The starting design is a 92-residue minibinder that lays its third and fourth helices against a beta-hydroxyacyl-ACP dehydratase from Acidobacteriota. Every structure and binding effect described here is computed, not measured.

Target: MRFVLIDRFLELEPGRRAVARKVFRPEEEVFLDHFPGLPVVPGVLLTEAMGQTAGWLLAAGYGFARWPLLVMVEKAKFRRLVRPGEELVLSATVTQRGQEDFEARTVAEAAGERVADARLLFHVFDLPGDARLRESLAEWGRQTFASLRPEGGV

Starting design: MIKEKVIKLLKSIKKNAPKEKYKKEYQEAIEKVKKKKENEEKLVMSYIALKNFAVAAYGGSYKDGELGVFGSPEEREIGDKIAIKIFRSFFD

The binder's third helix runs from target Leu137 and Trp140 along the strand containing target Leu69 and Leu70, where binder Lys51 and Asn52 hydrogen-bond to the backbone. The fourth helix covers target Phe3 and Leu45 and forms salt bridges with target Glu29 and Asp33. All edits are to the binder, and each mutant is built from the current lead, initially the starting design.

## Mutant 1

The Ala56→Arg mutant is predicted to bind more weakly than the current lead. In the third helix, alanine sits against target Thr47 and Glu48. Arginine adds a salt bridge to that glutamate and reaches target Gly51 and Leu70, but binder Phe53 leaves target Phe3. Making room for a long side chain may cost more than the charge pairing returns.

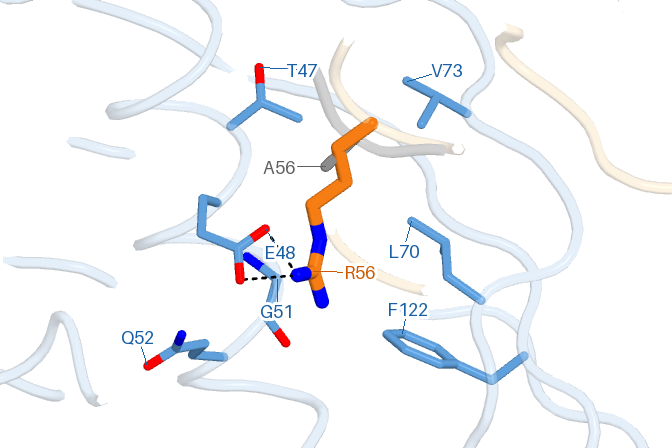
Ala56→Arg, with the old side chain gray, the new one orange, and target residues including Thr47, Glu48 and Leu70 blue. These views use one predicted model apiece and draw its polar contacts as dashes; the text goes by what most predictions agree on, which may be fewer bonds.

## Mutant 2

Asn52→His with Ala56→Arg has a large predicted cost for complex formation. Asparagine hydrogen-bonds to the backbone of target Pro68 and Leu70, but the mutant cannot be placed reliably, so its contacts are unknown. Since arginine alone is less damaging, histidine probably adds to the harm.

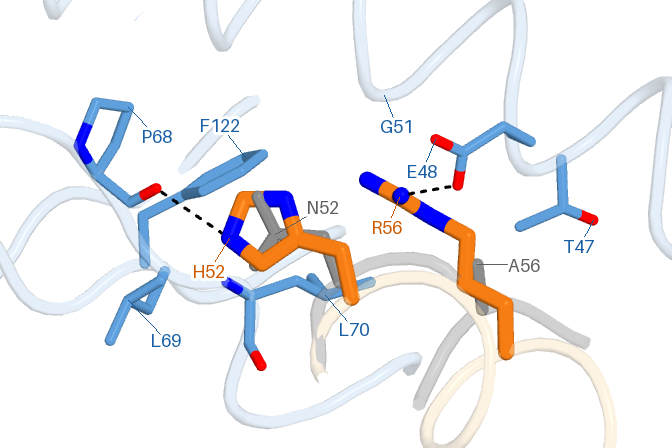
Asn52→His and Ala56→Arg, with target Glu48, Pro68 and Leu70.

## Mutant 3

In silico, Phe53→Leu with Lys81→Leu lowers affinity relative to the current lead. Phenylalanine rests on target Phe3 and Glu48, whereas the smaller leucine only grazes target Val44 and Glu48. In the fourth helix, Leu81 still touches target Asp33 but cannot form lysine's salt bridge. Either loss could matter.

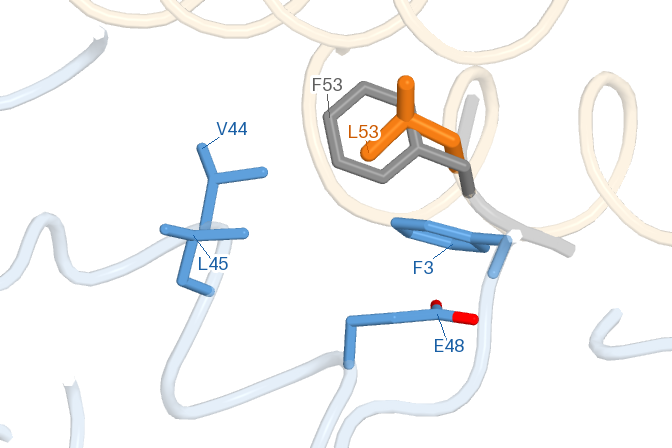
Phe53→Leu beside target Phe3, Val44 and Glu48.

## Mutant 4

The mutant carrying Gly59→Gln and Ile82→Leu is expected to bind on par with the current lead, and it is not kept. Glutamine gives a previously unengaged loop position a contact with target Phe78. Leucine retains isoleucine's contact with target Leu45 but loses target Phe3. A gain and a loss may be cancelling.

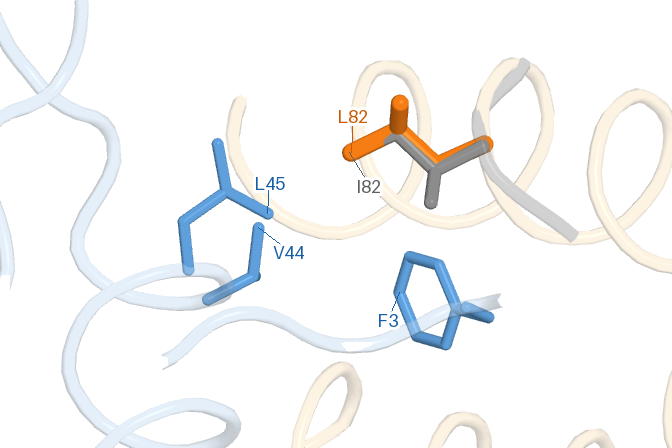
Ile82→Leu beside target Phe3, Val44 and Leu45.

## Mutant 5

For Ile48→Leu with Ala57→Asn, the predicted consequence is a large loss of binding. Isoleucine fits among target Trp67, Leu69 and Phe125; leucine keeps only the tryptophan and turns toward target Leu127. Asparagine touches target Val44 as alanine does, but brings a polar group to a nonpolar neighbour. Other third-helix contacts also disappear, suggesting that one or both edits unsettle the helix.

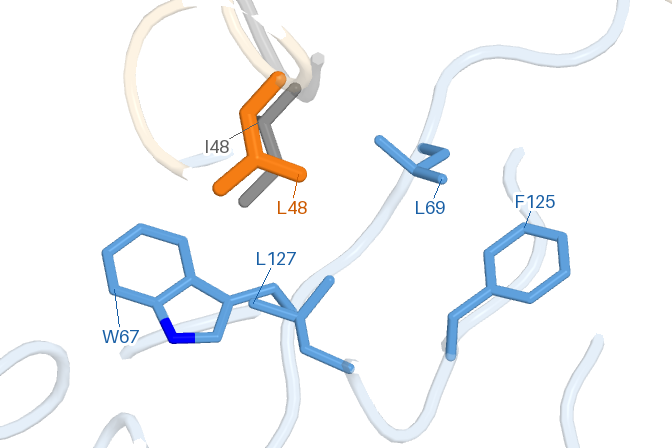
Ile48→Leu among target Trp67, Leu69, Phe125 and Leu127.

## Mutant 6

With Lys51→Gln and Ile82→Phe, computed affinity improves, and this mutant becomes the current lead. Glutamine preserves lysine's contact with target Leu69 and its hydrogen bond to the backbone of target Leu70. Phenylalanine keeps target Phe3 and Leu45 and also reaches target Val30. Fuller coverage of this hydrophobic patch is a plausible explanation, although neither edit is tested alone.

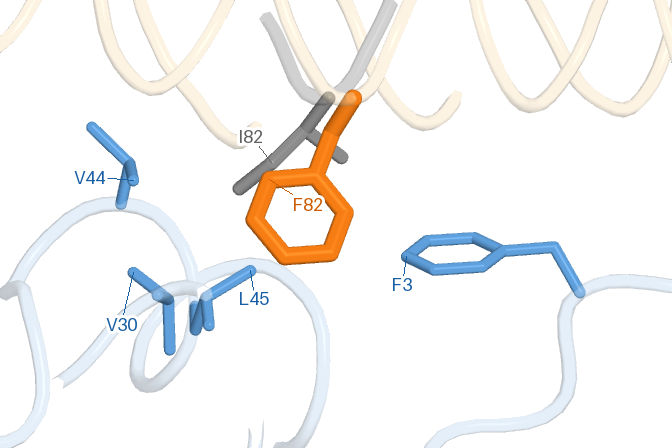
Ile82→Phe with target Phe3, Val30 and Leu45.

## Mutant 7

Met45→Gly with Phe82→Leu is expected to give much weaker binding than the current lead. Methionine lies against target Leu137 and Trp140, while glycine has no side chain to offer and tends to destabilize helices. Leu82 holds target Leu45 but gives up target Phe3 and Val30. Both helices thus lose hydrophobic contact.

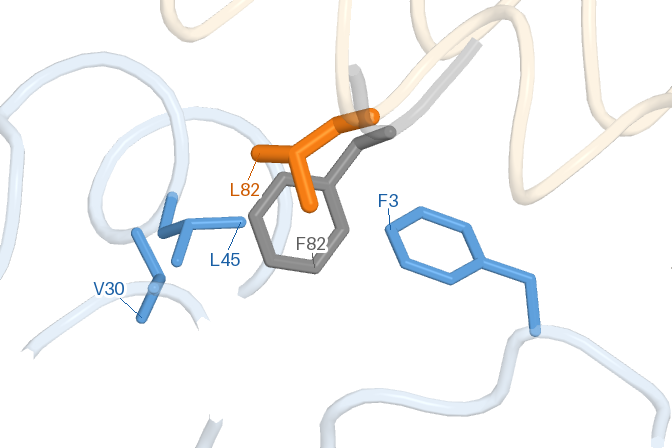
Phe82→Leu with target Phe3, Val30 and Leu45.

## Mutant 8

The modelled effect of Glu40→Val with Gln51→Thr on complex formation is a large loss. Valine sits more firmly against target Leu133 than glutamate does. Threonine still touches target Leu69 but lacks the hydrogen bond to target Leu70, probably because it is too short. Both new residues also branch at the beta carbon, which helices generally disfavor.

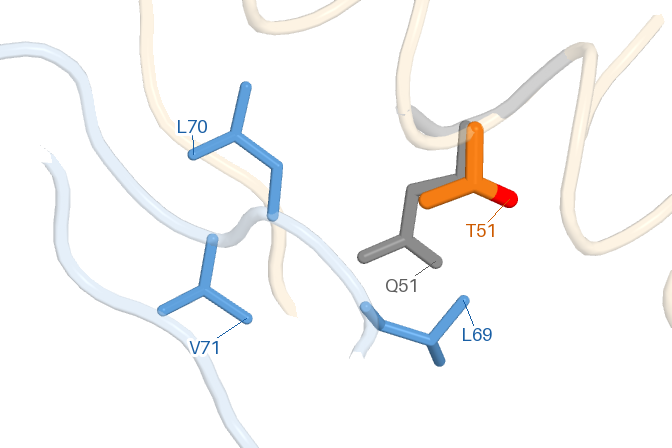
Gln51→Thr alongside target Leu69, Leu70 and Val71.

## Mutant 9

In silico, the affinity of the Asn52→Tyr mutant falls far below that of the current lead. Tyrosine reaches additional target residues, including Gly51, Gly55 and Phe122. It keeps the hydrogen bond to the backbone of target Pro68 but loses the one to target Leu70. Broader contact apparently cannot replace the fit of a small amide.

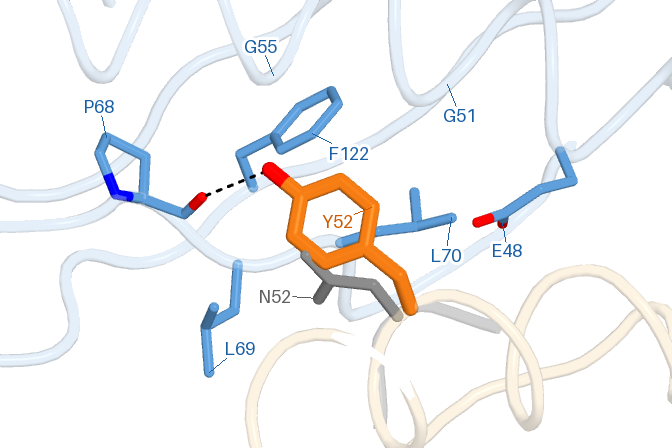
Asn52→Tyr among target Gly51, Gly55, Pro68, Leu70 and Phe122.

## Mutant 10

The Glu75→Tyr mutant is expected to bind less well than the current lead. In the lead, this fourth-helix glutamate leans on target Val44; tyrosine meets target His34 instead. The contacts alone do not explain why the exchange is unfavorable.

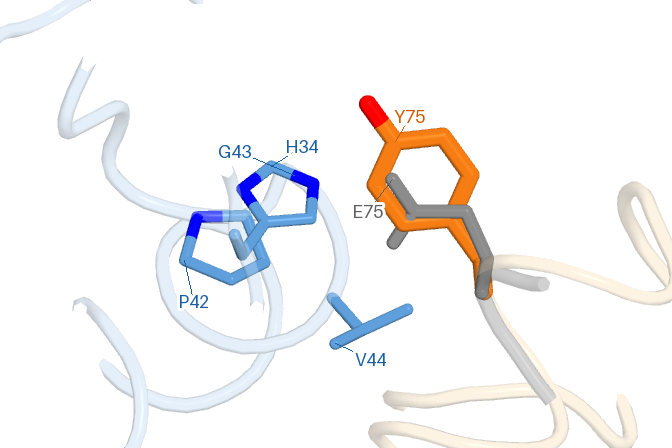
Glu75→Tyr near target His34 and Val44.

## Mutant 11

Asn52→Asp with Glu74→Gln brings a predicted loss of binding. Aspartate keeps the hydrogen bond to the backbone of target Leu70 but drops the one to target Pro68, consistent with a side chain that can accept hydrogen bonds but no longer donate them. Gln74 also loosens glutamate's contact with target Phe35, so the cause may be shared.

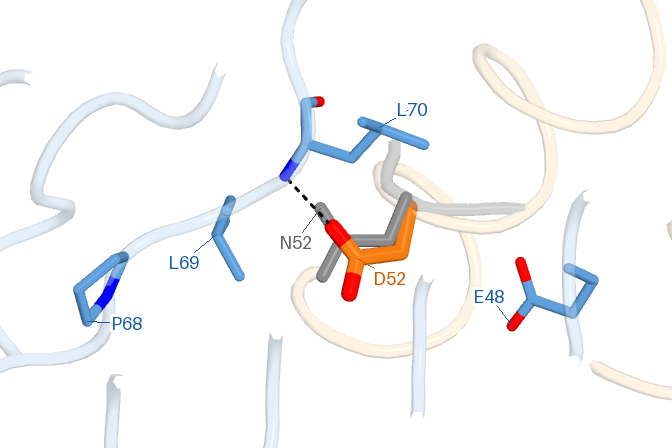
Asn52→Asp beside target Pro68, Leu69 and Leu70.

## Mutant 12

With Val55→Ile and Ile78→Tyr, computed affinity declines sharply. Ile55 touches target Leu70, Val71 and Met72, just as valine does. Tyr78 leaves target His34 for target Val30 and Leu45, while binder Phe82 loses that valine. Binder Asn52 and Gly60 also lose hydrogen bonds to target Pro68 and Val73, respectively. The added bulk may be shifting the binder.

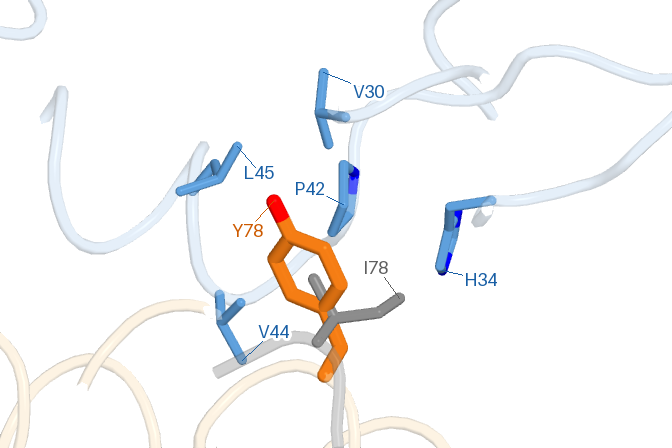
Ile78→Tyr among target Val30, His34, Pro42 and Leu45.

## Mutant 13

Glu41→His with Gln51→Val is predicted to weaken binding relative to the current lead. Histidine preserves the hydrogen bond to target Ser136 and trades target Leu133 for Trp140. Valine stays against target Leu69, but its side chain cannot hydrogen-bond to target Leu70. This echoes threonine at the same position, though each comes with a second edit.

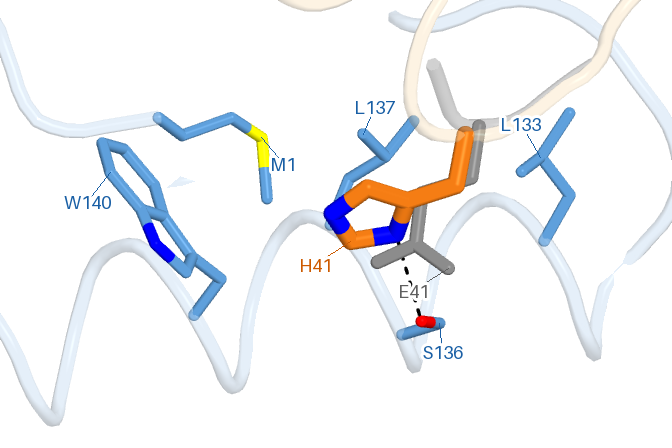
Glu41→His with target Leu133, Ser136, Leu137 and Trp140.

## Mutant 14

For Phe70→Asn with Gly71→Ala, the predicted consequence for complex formation is a gain, and both edits pass into the current lead. Neither loop position makes steady contact with the target before or after, and binder Phe82 even loses target Phe3. The contacts therefore offer no explanation; an effect on the binder's own loop is possible.

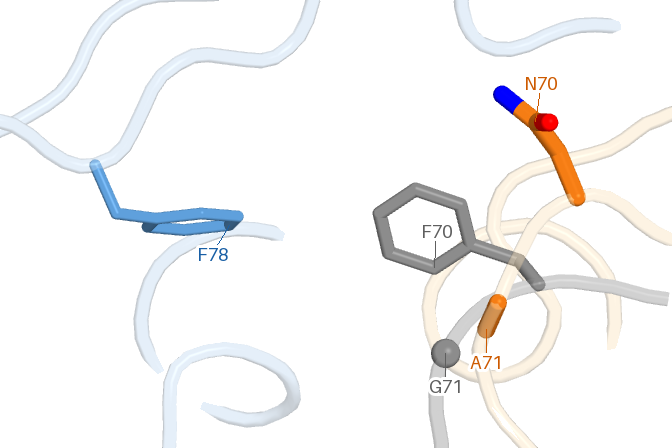
Phe70→Asn and Gly71→Ala, shown with target Phe78.

## Mutant 15

In silico, Ile48→Glu with Gly60→Pro reduces affinity drastically. No reliable bound arrangement emerges, so only the old contacts offer clues. Glutamate would bring a charge to the hydrophobic patch of target Trp67, Leu69 and Phe125. Proline restricts the backbone and lacks an amide hydrogen, which could break the backbone hydrogen bond between binder Gly60 and target Val73.

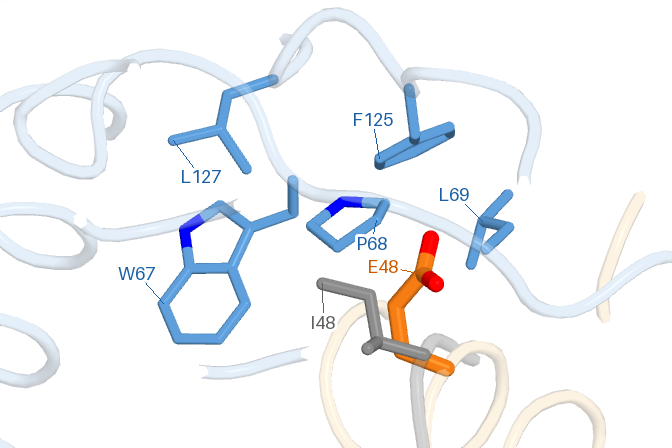
Ile48→Glu, overlaid on the current lead's pose, with target Trp67, Leu69 and Phe125.

## Mutant 16

The Ala56→Tyr mutant is expected to bind far more weakly than the current lead. Tyrosine keeps alanine's partners and extends to target Leu70, Val73 and Leu120, but binder Ala57 comes away from target Val44. As with arginine, a large residue gains contacts while a neighbour loses its own, suggesting that space here is tight.

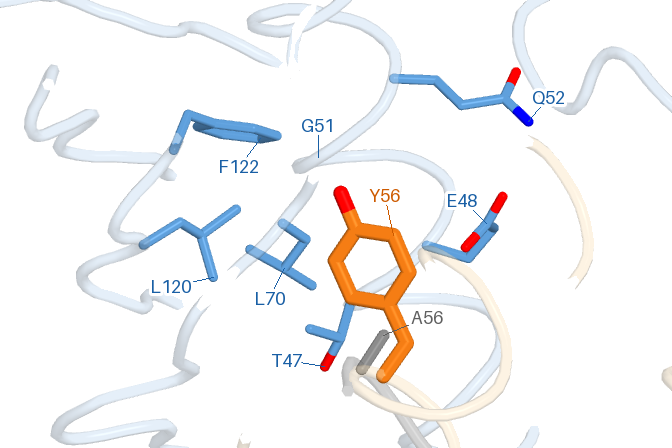
Ala56→Tyr among target Thr47, Glu48, Leu70 and Leu120.

## Mutant 17

Asn52→Leu with Phe82→Leu produces a large modelled loss of binding. In the current lead, Asn52 hydrogen-bonds only to the backbone of target Leu70. Leucine forfeits that bond and sets a nonpolar group beside target Glu48 and Gln52. Leu82 again loses target Val30, and the binder's contacts around target Phe3 rearrange. Both edits may contribute.

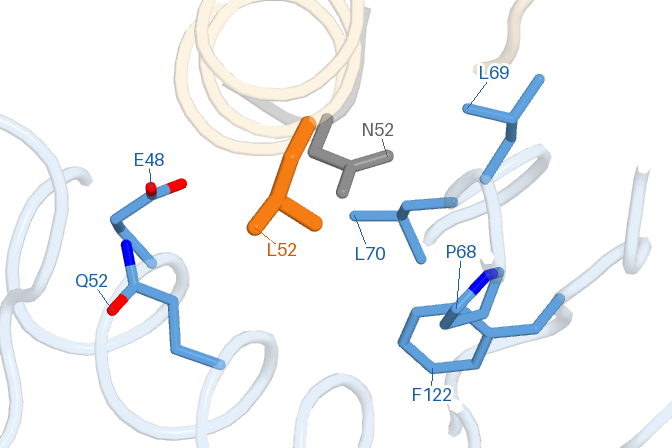
Asn52→Leu beside target Glu48, Gln52 and Leu70.

## Mutant 18

With Gly59→Gln alone, computed affinity improves, and this mutant becomes the current lead. Glycine only brushes target Val73, whereas glutamine lies against target Phe78, plausibly extending the interface. This supports the idea that Ile82→Leu masks a benefit in mutant 4, although the surrounding sequence differs.

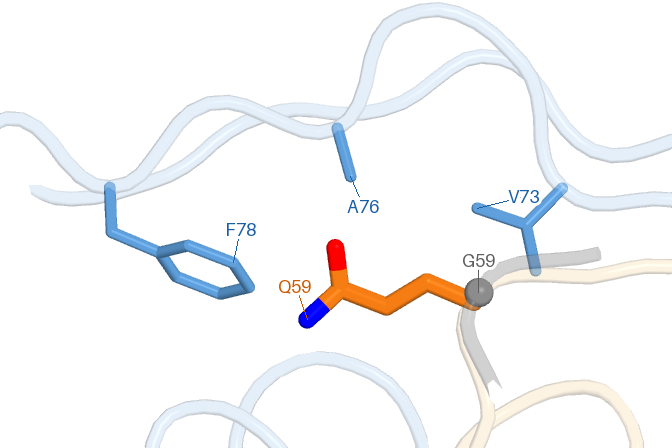
Gly59→Gln near target Val73, Ala76 and Phe78.

## The resulting design and what the target wants

Mutant 18 is the best design overall and is predicted to bind far better than the start. It carries Lys51→Gln, Gly59→Gln, Phe70→Asn, Gly71→Ala and Ile82→Phe.

Final design: MIKEKVIKLLKSIKKNAPKEKYKKEYQEAIEKVKKKKENEEKLVMSYIALQNFAVAAYQGSYKDGELGVNASPEEREIGDKFAIKIFRSFFD

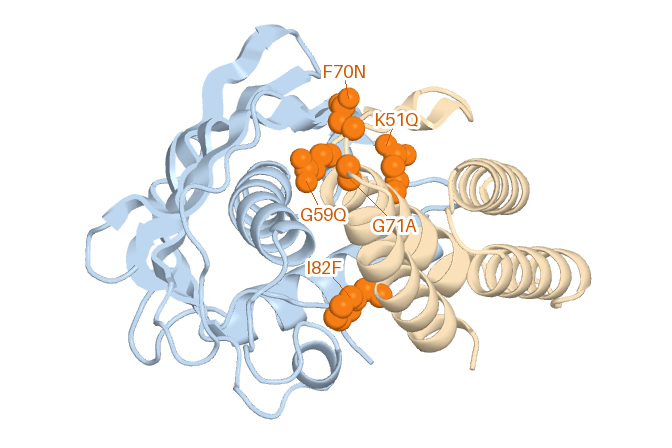
The whole final complex, with the target pale blue, the binder pale orange, and side chains that differ from the start as orange spheres.

The predictions favor a binder that hydrogen-bonds to the backbone of the target's strand. Binder Gln51 and Asn52 engage target Leu70, while the backbones of binder Gly60 and Tyr62 pair with target Val73 and Val71. Position 51 appears to suit a long polar side chain, and position 52 asparagine specifically.

Around these bonds, the models favor well-fitted hydrophobic groups: binder Met45 on target Leu137 and Trp140, binder Ile48 among target Trp67, Leu69 and Phe125, binder Phe53 on target Phe3, binder Ile78 on target His34 and Pro42, and binder Phe82 on target Val30 and Leu45. These preferences rest on paired edits, as do those for the binder's salt-bridging Lys81 and its Asn70 and Ala71 loop. Single edits support glutamine at binder position 59, a small residue at 56, and glutamate over tyrosine at 75.

The predictions argue against bulk at binder positions 52 and 56, even when it adds contacts. Less directly, they disfavor short branched residues at 51, charge at 48, proline at 60, and shrinking the hydrophobic side chains at 45, 53 and 82.